# A Helical Minibinder Against a Cupin Domain Protein

The target was a cupin domain-containing protein from Burkholderiaceae, and the sequence used may represent only one domain of it. Its binding site was largely nonpolar, formed by two helical segments together with neighbouring strands and loops.

Target sequence: MDALSDLLRLAKFEGAVYLCSNFTAPWSRAGKIPRAVCAAFNPLAGRIMPFHLVTEGSCWVSPIDDVASPIRVDSGELLVMPRGEAHLIGSSREVLREPAEDLLSICLTAPGNPMKFSHGDVPQTRLICGFFACDDTLMDPVLSGLPRMFKTDFRNDPQSAWLESTIKLAAVEAAEWRAGSAVWLARLSELLFVVAVRRYLEALPVDRTRWVAGRV

The 68-residue starting binder: MTELEKALKKFKKAYKELMKELEESGGDPEEIQELKDYYMAVKFFQRQGNKKLLENNLKLFFDKFMNR

Folding the sequences together gives this model.
């Protein structure tokens, strides 16, 4: 078994989805996973990595401490915050400068199933939001090399054309919510992350990829 | 009733009582936010059907706020 597979298994890598939502502009939310959630996985050394999969439309994201440098995240892209950093997500660069409620707080206030939350009448952005959890010590060597906002575009990988179809399946699953959908979407999101990390590591210079390249 | 169902009932009662006390006394905003964070986590893991993580959250809550 390759080193990446061993590491993910030993680090108890696991995803969770907390929101499948539609937003009509203007909108903004804060992306932060509370310590109480992190502690449930590992009270001492857990790492939580928020993620956002855009299945329709686009949004803007910035770290809370750097609202001047937002990035756009388009349909077919996965954004991960590998260091668990708090961030702002919204319909435009301008709206990110305004105070925002936590995205996870929808679980407290949404009537019924928050996995079908809609803001506004005509959706312009569709999101699947969640987080990945793992052992921080084991995963840090891999994650420390990633950008603070780790975006992967699955549309522009001709060797992995099935990934775009996979994101369309996620959108269908989120829209046609059924028994098991939360787990199904979490496992699919884990798949996308593994592909994103593998692709990143394969693009590194040889001396930085030796733990993945089976140097043992 | 399962042990988990008993713990959830105890949690809901304790949460309501603690929040009421803090709001009436003008309590510490950080403690209020931490209570809200635990409520969010419990509700999240309950909706995900993750019994182990839900039990972990409840245990941490009781250790933190109920001196157990």
């Amino acid at each position: 078994m390759d080193a990446l597979s061993d590491l993910l298994r030993l680090a108890k890598f696991e995803g969770a989805v907390y929101l499948c939502s539609n937003f009509t502009a203007p909108w903004s939310r804060a992306g932060k996973i509370p310590r109480a959630v992190c502690a449930a996985f590992n009270p001492l050394a857990g790492r939580i990595m928020p993620f956002h999969l855009v299945t329709e439309g686009s949004c803007w994201v910035s770290p809370i401490d750097d609202v001047a440098s937002p990035i756009r995240v388009d349909s077919g892209e996965l954004l991960v915050m590998p260091r668990g950093e708090a961030h702002l997500i919204g319909s435009s660069r301008e709206v990110l400068r305004e105070p925002a409620e936590d995205l996870l707080s929808i679980c407290l206030t949404a009537p019924g199933n928050p996995m079908k939350f809609s803001h506004g009448d005509v959706p312009q952005t569709r999101l699947i939001c969640g987080f990945f959890a793992c052992d921080d010590t084991l995963m840090d060597p891999v994650l420390s090399g990633l950008p603070r906002m780790f975006k992967t575009d699955f549309r522009n990988d001709p060797q992995s054309a099935w990934l775009e179809s996979t994101i369309k399946l996620a959108a269908v699953e989120a829209a046609e919510w059924r028994a098991g959908s939360a787990v199904w979407l979490a496992r699919l999101s884990e798949l996308l992350f593994v592909v994103a990390v593998r692709r990143y590591l394969e693009a590194l210079p040889v001396d930085r990829t030796r733990w993945v390249a089976g140097r043992v | 009733m399962t042990e988990l169902e008993k713990a959830l009932k105890k949690f809901k009662k304790a949460y309501k009582e603690l929040m009421k006390e803090l709001e009436e006394s003008g309590g510490d905003p950080e403690e209020i936010q931490e209570l809200k964070d635990y409520y969010m986590a419990v509700k999240f893991f309950q909706r995900q059907g993750n019994k182990k993580l839900l039990e972990n959250n409840l245990k941490l809550f009781f250790d933190k706020f109920m001196n157990r």

All structures and effects on binding described here came from computational prediction, not from experiment.

Initially, the binder's second helix laid Met40 against target Leu104 and Leu108, Phe44 against target Tyr18 and Phe131, and Phe45 against target Val37, Ala40 and Phe41. Its third helix ran alongside the target segment from Ala36 to Phe41. Each mutant was built from, and compared with, the working design, meaning the best binder up to that point.

## The strand edge and the first helix

The first mutant had phenylalanine in place of Tyr38, lysine in place of Gln48 and tyrosine in place of Asn50, and it was predicted to bind worse. Tyr38 had rested on target Ala36, Gln48 had hydrogen-bonded to the backbone of target Val17, and Asn50 had lacked a steady partner. The mutant could not be placed reliably, so its contacts were unknown, and the starting design was kept.

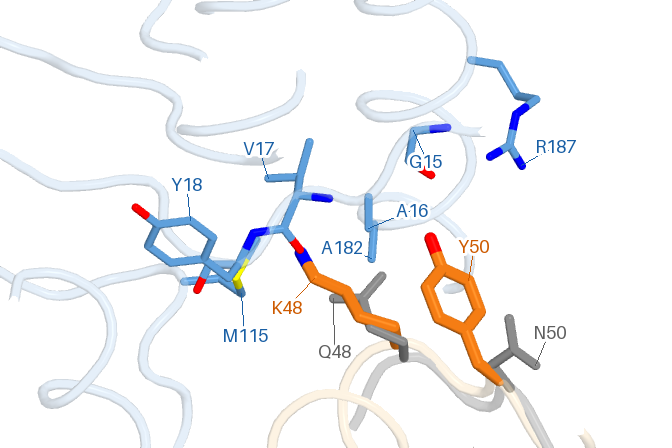
Lysine in place of Gln48 and tyrosine in place of Asn50, overlaid on the earlier pose near target Val17 and Met115, with old side chains gray, new ones orange and target residues blue. Here and below, any dashes link polar atoms that lie close in one sampled model; some don't hold up in repeat predictions, and the text doesn't count them.

With alanine in place of Leu8, computed binding went up. Neither side chain at this first-helix position touched the target consistently, so the contacts did not explain the gain, although a change in the binder's own packing was possible. This mutant became the working design.

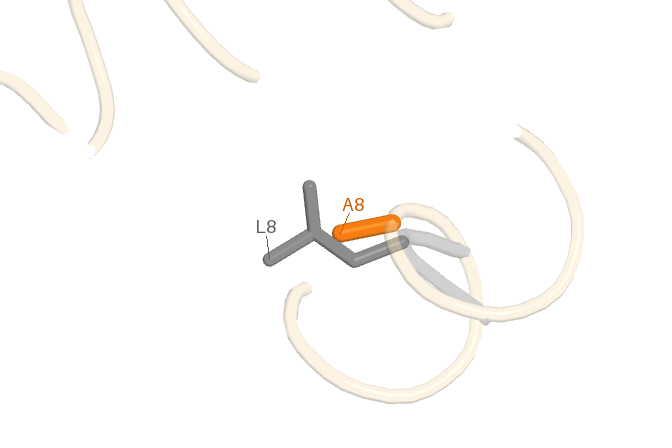
Alanine in place of Leu8, with the old binder overlaid on the new pose and no target residue nearby.

## The target helix around Ala36

Tryptophan in place of Asp37, histidine in place of Tyr38 and isoleucine in place of Leu60 were together predicted to impair binding severely. Asp37 had lain against target Pro34, Tyr38 against target Ala36, and Leu60 against target Ala39 and Pro43. No dependable complex emerged, and the effect of the bulky tryptophan could not be separated from the other mutations.

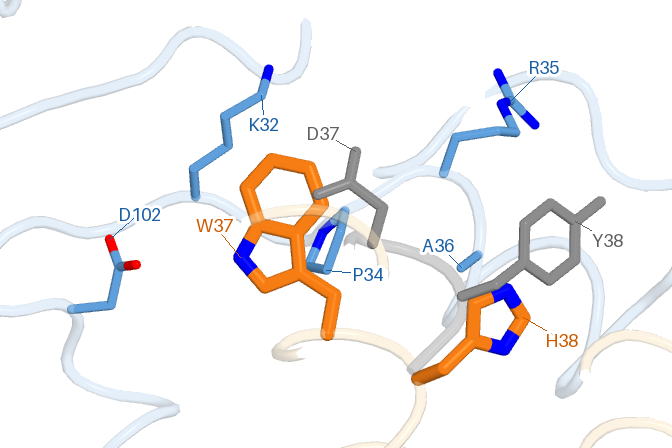
Tryptophan in place of Asp37 and histidine in place of Tyr38, near target Pro34, Arg35 and Ala36.

Phenylalanine in place of Tyr38, tyrosine in place of Phe45 and glutamine in place of Asn57 sent computed binding down. Position 38 still met target Ala36, and position 57 kept its hydrogen bond to that residue's backbone. Tyr45 bonded to the backbone of target Val37 but gave up the contact with target Phe41. A hydroxyl may have suited this nonpolar patch poorly, though it was not tested alone.

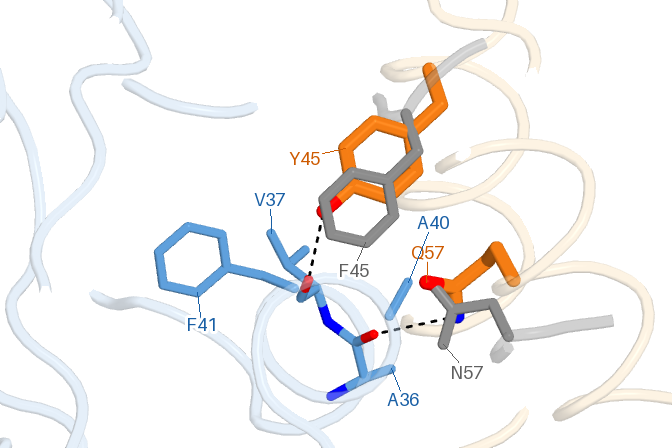
Tyrosine in place of Phe45 and glutamine in place of Asn57, with target Ala36, Val37, Ala40 and Phe41.

A mutant with only glutamate in place of Tyr38 was predicted to bind far worse. The tyrosine had covered target Ala36, whereas the glutamate mutant had no well-defined position on the target. A carboxylate is costly to remove from water, and it was probably a poor substitute for a ring against an alanine methyl group.

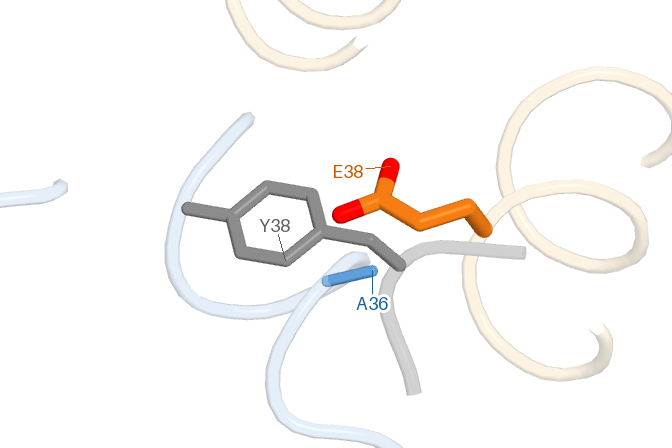
Glutamate in place of Tyr38, beside target Ala36.

## The nonpolar centre and its rim

Leucine in place of Met40, arginine in place of Lys52 and valine in place of Met66 were predicted to improve binding. Leu40 preserved the methionine's contacts with target Pro34, Leu104 and Leu108. Arg52 formed a salt bridge with target Glu14 where lysine had found no steady partner, and position 66 stayed out of the interface. Either the charge pair or the less flexible leucine could have helped, but no mutation was isolated. All three entered the working design.

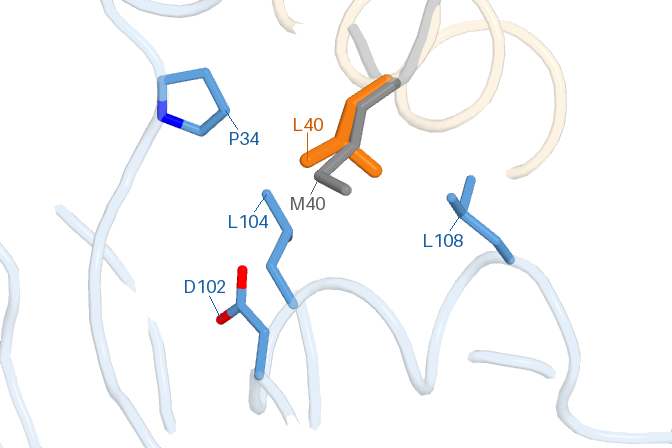
Leucine in place of Met40, among target Pro34, Leu104 and Leu108.

With methionine in place of Tyr39, leucine in place of Phe44 and leucine in place of Gln48, computed binding went down. Phe44 had touched target Tyr18, Leu104, Cys107 and Phe131; leucine kept most of these but exchanged Cys107 for target Val37. Leu48 traded the backbone bond to target Val17 for contact with target Ala16 and Phe131, while position 39 had no steady contact in either form. Binder Phe45 also lost target Phe41, suggesting that the centre had settled differently.

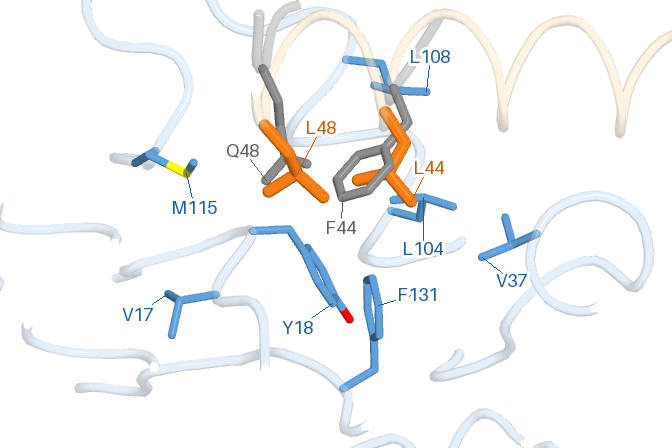
Leucine in place of both Phe44 and Gln48, with target Val17, Tyr18, Leu104 and Phe131.

## Target Ala40 and Phe41, and the loop beyond Cys107

Alanine in place of Leu53 was predicted to impair binding greatly. Leucine had sat against target Ala40 and Phe41, which alanine scarcely reached. Binder Asn57 also lost its bond to the backbone of target Ala36, and binder Leu60 parted from target Pro43. In this sequence context, the shorter side chain seemed to disturb the seating of the third helix.

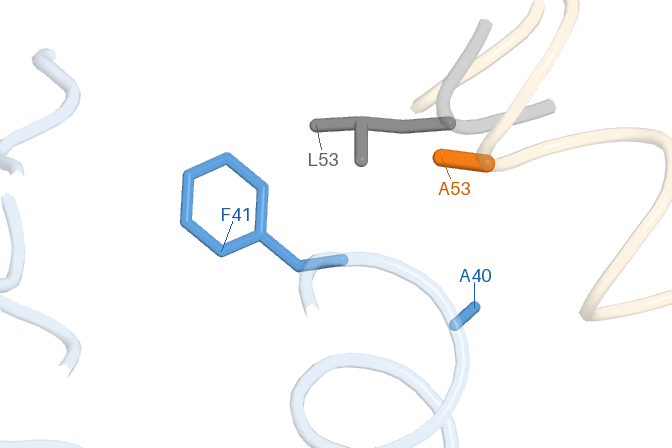
Alanine in place of Leu53, opposite target Ala40 and Phe41.

The mutant with tyrosine in place of Phe45, tyrosine in place of Arg47 and glutamate in place of Leu60 was predicted to bind far worse. Arg47 had hydrogen-bonded to the backbone of target Cys107 and Ala110 while leaning on target Pro114, an arrangement that tyrosine would be unlikely to reproduce. The other mutations put polar groups at positions that had made nonpolar contacts. With no trustworthy model of the complex, these explanations remained conjecture.

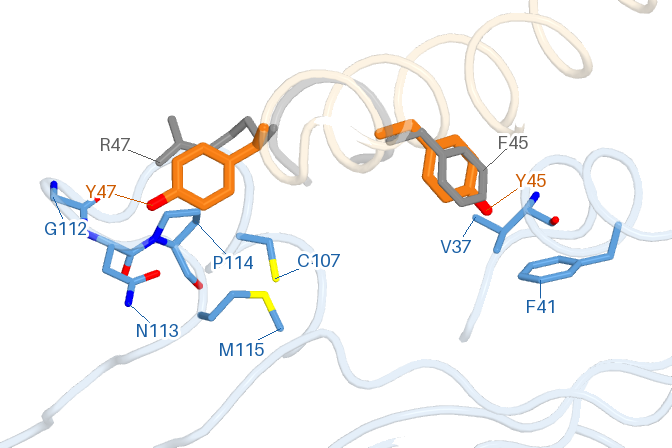
Tyrosine in place of both Arg47 and Phe45, overlaid on the earlier pose near target Val37, Phe41, Cys107 and Pro114.

Alanine in place of Asn57 left computed binding about the same. The hydrogen bond to the backbone of target Ala36 disappeared, and the alanine only grazed target Ala40. That bond apparently contributed little overall, as can happen when water serves both partners equally well.

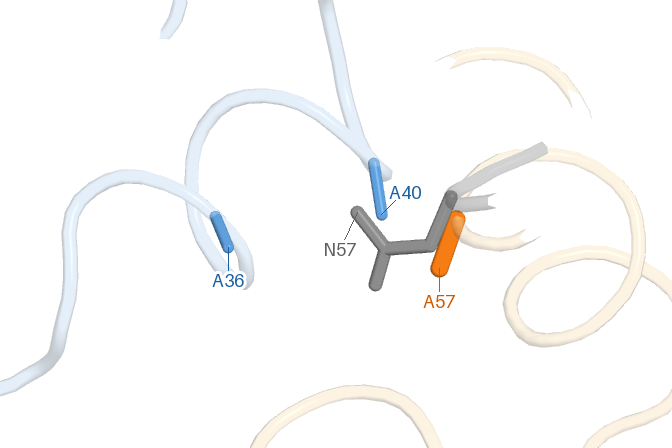
Alanine in place of Asn57, near target Ala36 and Ala40.

With leucine in place of Asp37, glutamine in place of Phe45 and leucine in place of Arg47, computed binding went down steeply. The original residues had engaged target Pro34, the patch around target Val37, and the backbone of target Cys107 and Ala110, respectively. The new contacts could not be assigned, but losing both an aromatic ring and arginine's hydrogen-bond donors was a plausible cause.

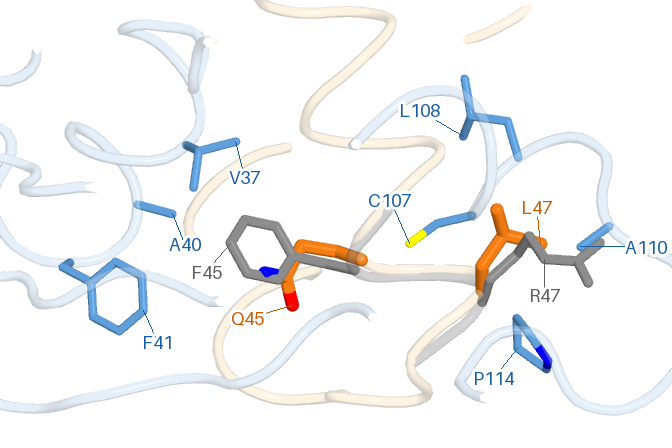
Leucine in place of Arg47 and glutamine in place of Phe45, overlaid on the earlier pose with target Val37, Phe41, Cys107 and Ala110.

## The binder's third helix and its neighbours

Glutamine in place of Glu55 made no appreciable difference to computed binding. Neither residue held a contact with the target, so the negative charge there appeared dispensable.

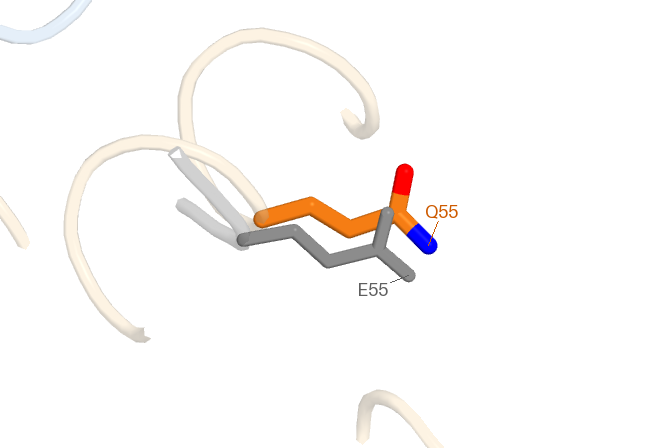
Glutamine in place of Glu55, with no target residue close enough to be drawn.

Histidine in place of Leu40, methionine in place of Arg52 and tyrosine in place of Leu53 gave a mutant predicted to bind much worse. Leu40 had faced target Leu104 and Leu108, Arg52 had paired with target Glu14, and Leu53 had met target Ala40 and Phe41. The mutant's placement was uncertain. Added polarity at position 40, lost charge at 52 and added bulk at 53 could each have contributed.

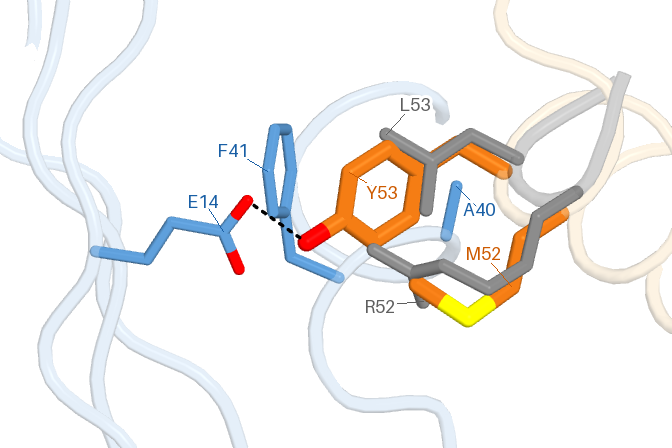
Tyrosine in place of Leu53 and methionine in place of Arg52, with target Glu14, Ala40 and Phe41.

Methionine in place of both Lys43 and Arg52, with isoleucine in place of Leu53, was predicted to impair binding severely. Lys43 had lain along target Leu108, and again no reliable complex was obtained. Methionine could not replace the salt bridge to target Glu14, and isoleucine, which branches close to the backbone, may have suited the helix less well than leucine.

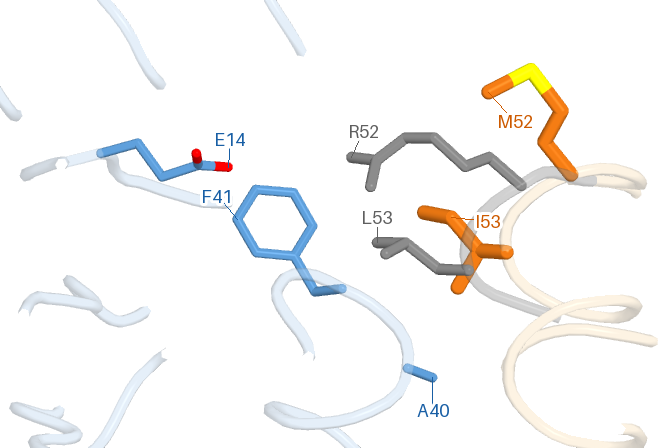
Isoleucine in place of Leu53 and methionine in place of Arg52, near target Glu14, Ala40 and Phe41.

Lysine in place of Arg47, valine in place of Leu53 and serine in place of Asn57 brought computed binding down. Lys47 kept the backbone bond to target Cys107 and touched target Leu108, but lost target Ala110 and Pro114. Val53 still met target Ala40 and Phe41, while Ser57 gave up the bond to target Ala36. Since that bond had already seemed expendable, the loss of arginine's broad guanidinium group was a likelier cause, although the valine could not be excluded.

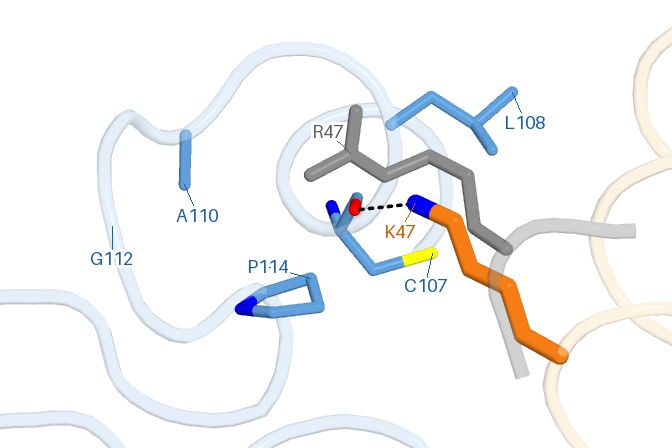
Lysine in place of Arg47, beside target Cys107, Leu108, Ala110 and Pro114.

The mutant with isoleucine in place of Lys9 and alanine in place of both Leu53 and Asn57 was predicted to bind better. Position 9 had no steady target contact before or after. Ala53 only brushed target Ala40 and Phe41, and Ala57 lost the bond to target Ala36. Target Pro43 now met binder Asn56 instead of Leu60.

These contacts did not account for the gain, given that Ala53 alone had been very unfavorable and Ala57 alone neutral. Two small side chains may have let the helix settle differently, or Ile9 may have acted through the binder's fold. All three mutations passed into the working design.

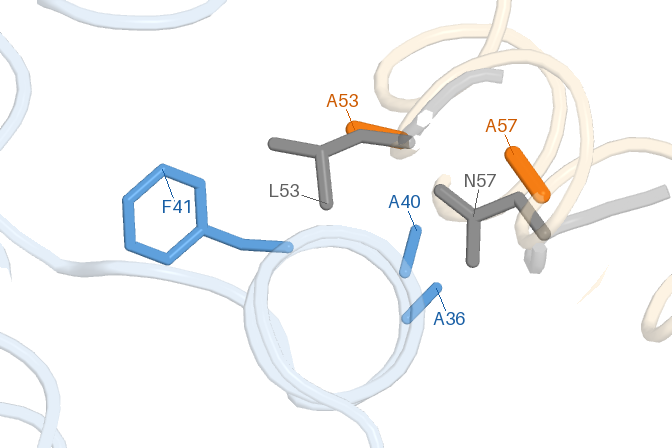
Alanine in place of both Leu53 and Asn57, facing target Ala36, Ala40 and Phe41.

## The end of the binder's second helix

Leucine in place of Gln48, isoleucine in place of Leu58 and glutamine in place of Arg68 left computed binding essentially unchanged. Leu48 lost the backbone bond to target Val17 but settled against target Pro114 and Met115, perhaps an even exchange. Positions 58 and 68 remained without steady target contacts, and the mutations were not retained.

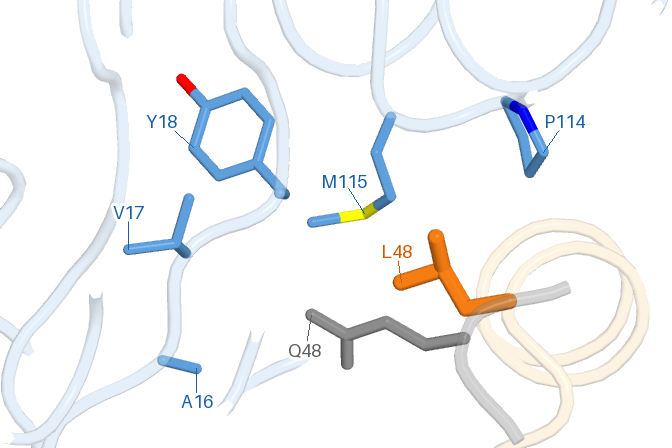
Leucine in place of Gln48, with target Val17, Pro114 and Met115.

With leucine in place of both Phe44 and Phe45 and glutamine in place of Ala57, computed binding went down sharply. Leu44 lost target Leu104 and Phe131, and Leu45 lost target Val37. Gln57 gained bonds to the backbone of target Ala36 and Ala40, but binder Asn56 lost its hold on target Ala40 and Pro43. The new bonds apparently could not offset these losses.

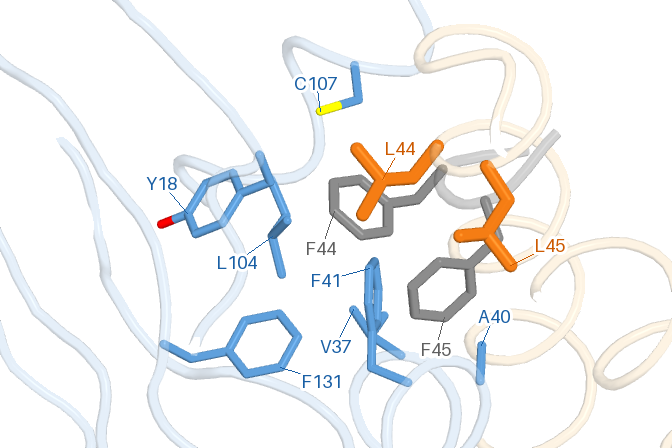
Leucine in place of both Phe44 and Phe45, among target Tyr18, Val37, Phe41, Leu104 and Phe131.

## The whole interface

The best design overall carried Ala8, Ile9, Leu40, Arg52, Ala53, Ala57 and Val66. It was predicted to bind far better than the starting binder, and its interface was modelled with confidence.

Final sequence: MTELEKAAIKFKKAYKELMKELEESGGDPEEIQELKDYYLAVKFFQRQGNKRALENALKLFFDKFVNR

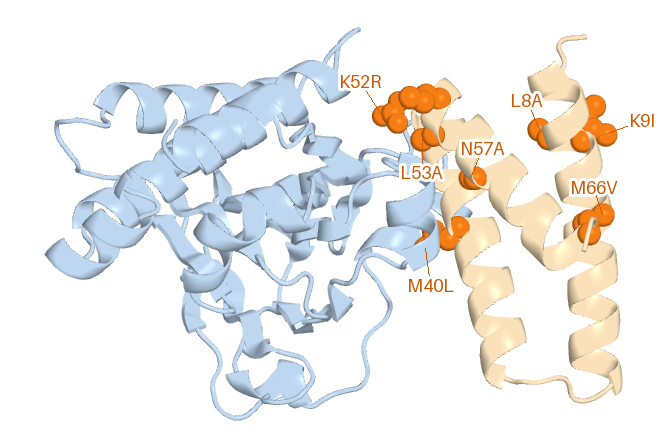
The final complex, with the target pale blue, the binder pale orange and the side chains that differ from the start as orange spheres.

The predictions favored an aromatic face on the binder's second helix: Tyr38 over target Ala36, Phe44 against target Tyr18, Leu104, Cys107 and Phe131, and Phe45 against target Val37, Ala40 and Phe41. Beside these, they favored a nonpolar side chain such as leucine at position 40, and arginine at 47 to bond with the backbone of target Cys107 and Ala110. Every mutant altered at 38, 44, 45 or 47 had poorer computed binding, though only position 38 was tested alone.

On the third helix, the favored design kept Asn56 bonded to the backbone of target Ala40 and Leu60 against target Ala39. Its Arg52, first paired with target Glu14, ended up bonded to the backbone of target Phe41. Alanine at 53 was favored only in the company of Ala57 and Ile9, while the hydrogen bonds from positions 48 and 57 appeared replaceable. The predictions argued against glutamate at 38, against shortening Leu53 by itself, and against combinations that shrank the central phenylalanines, added polarity at 45 or removed Arg47.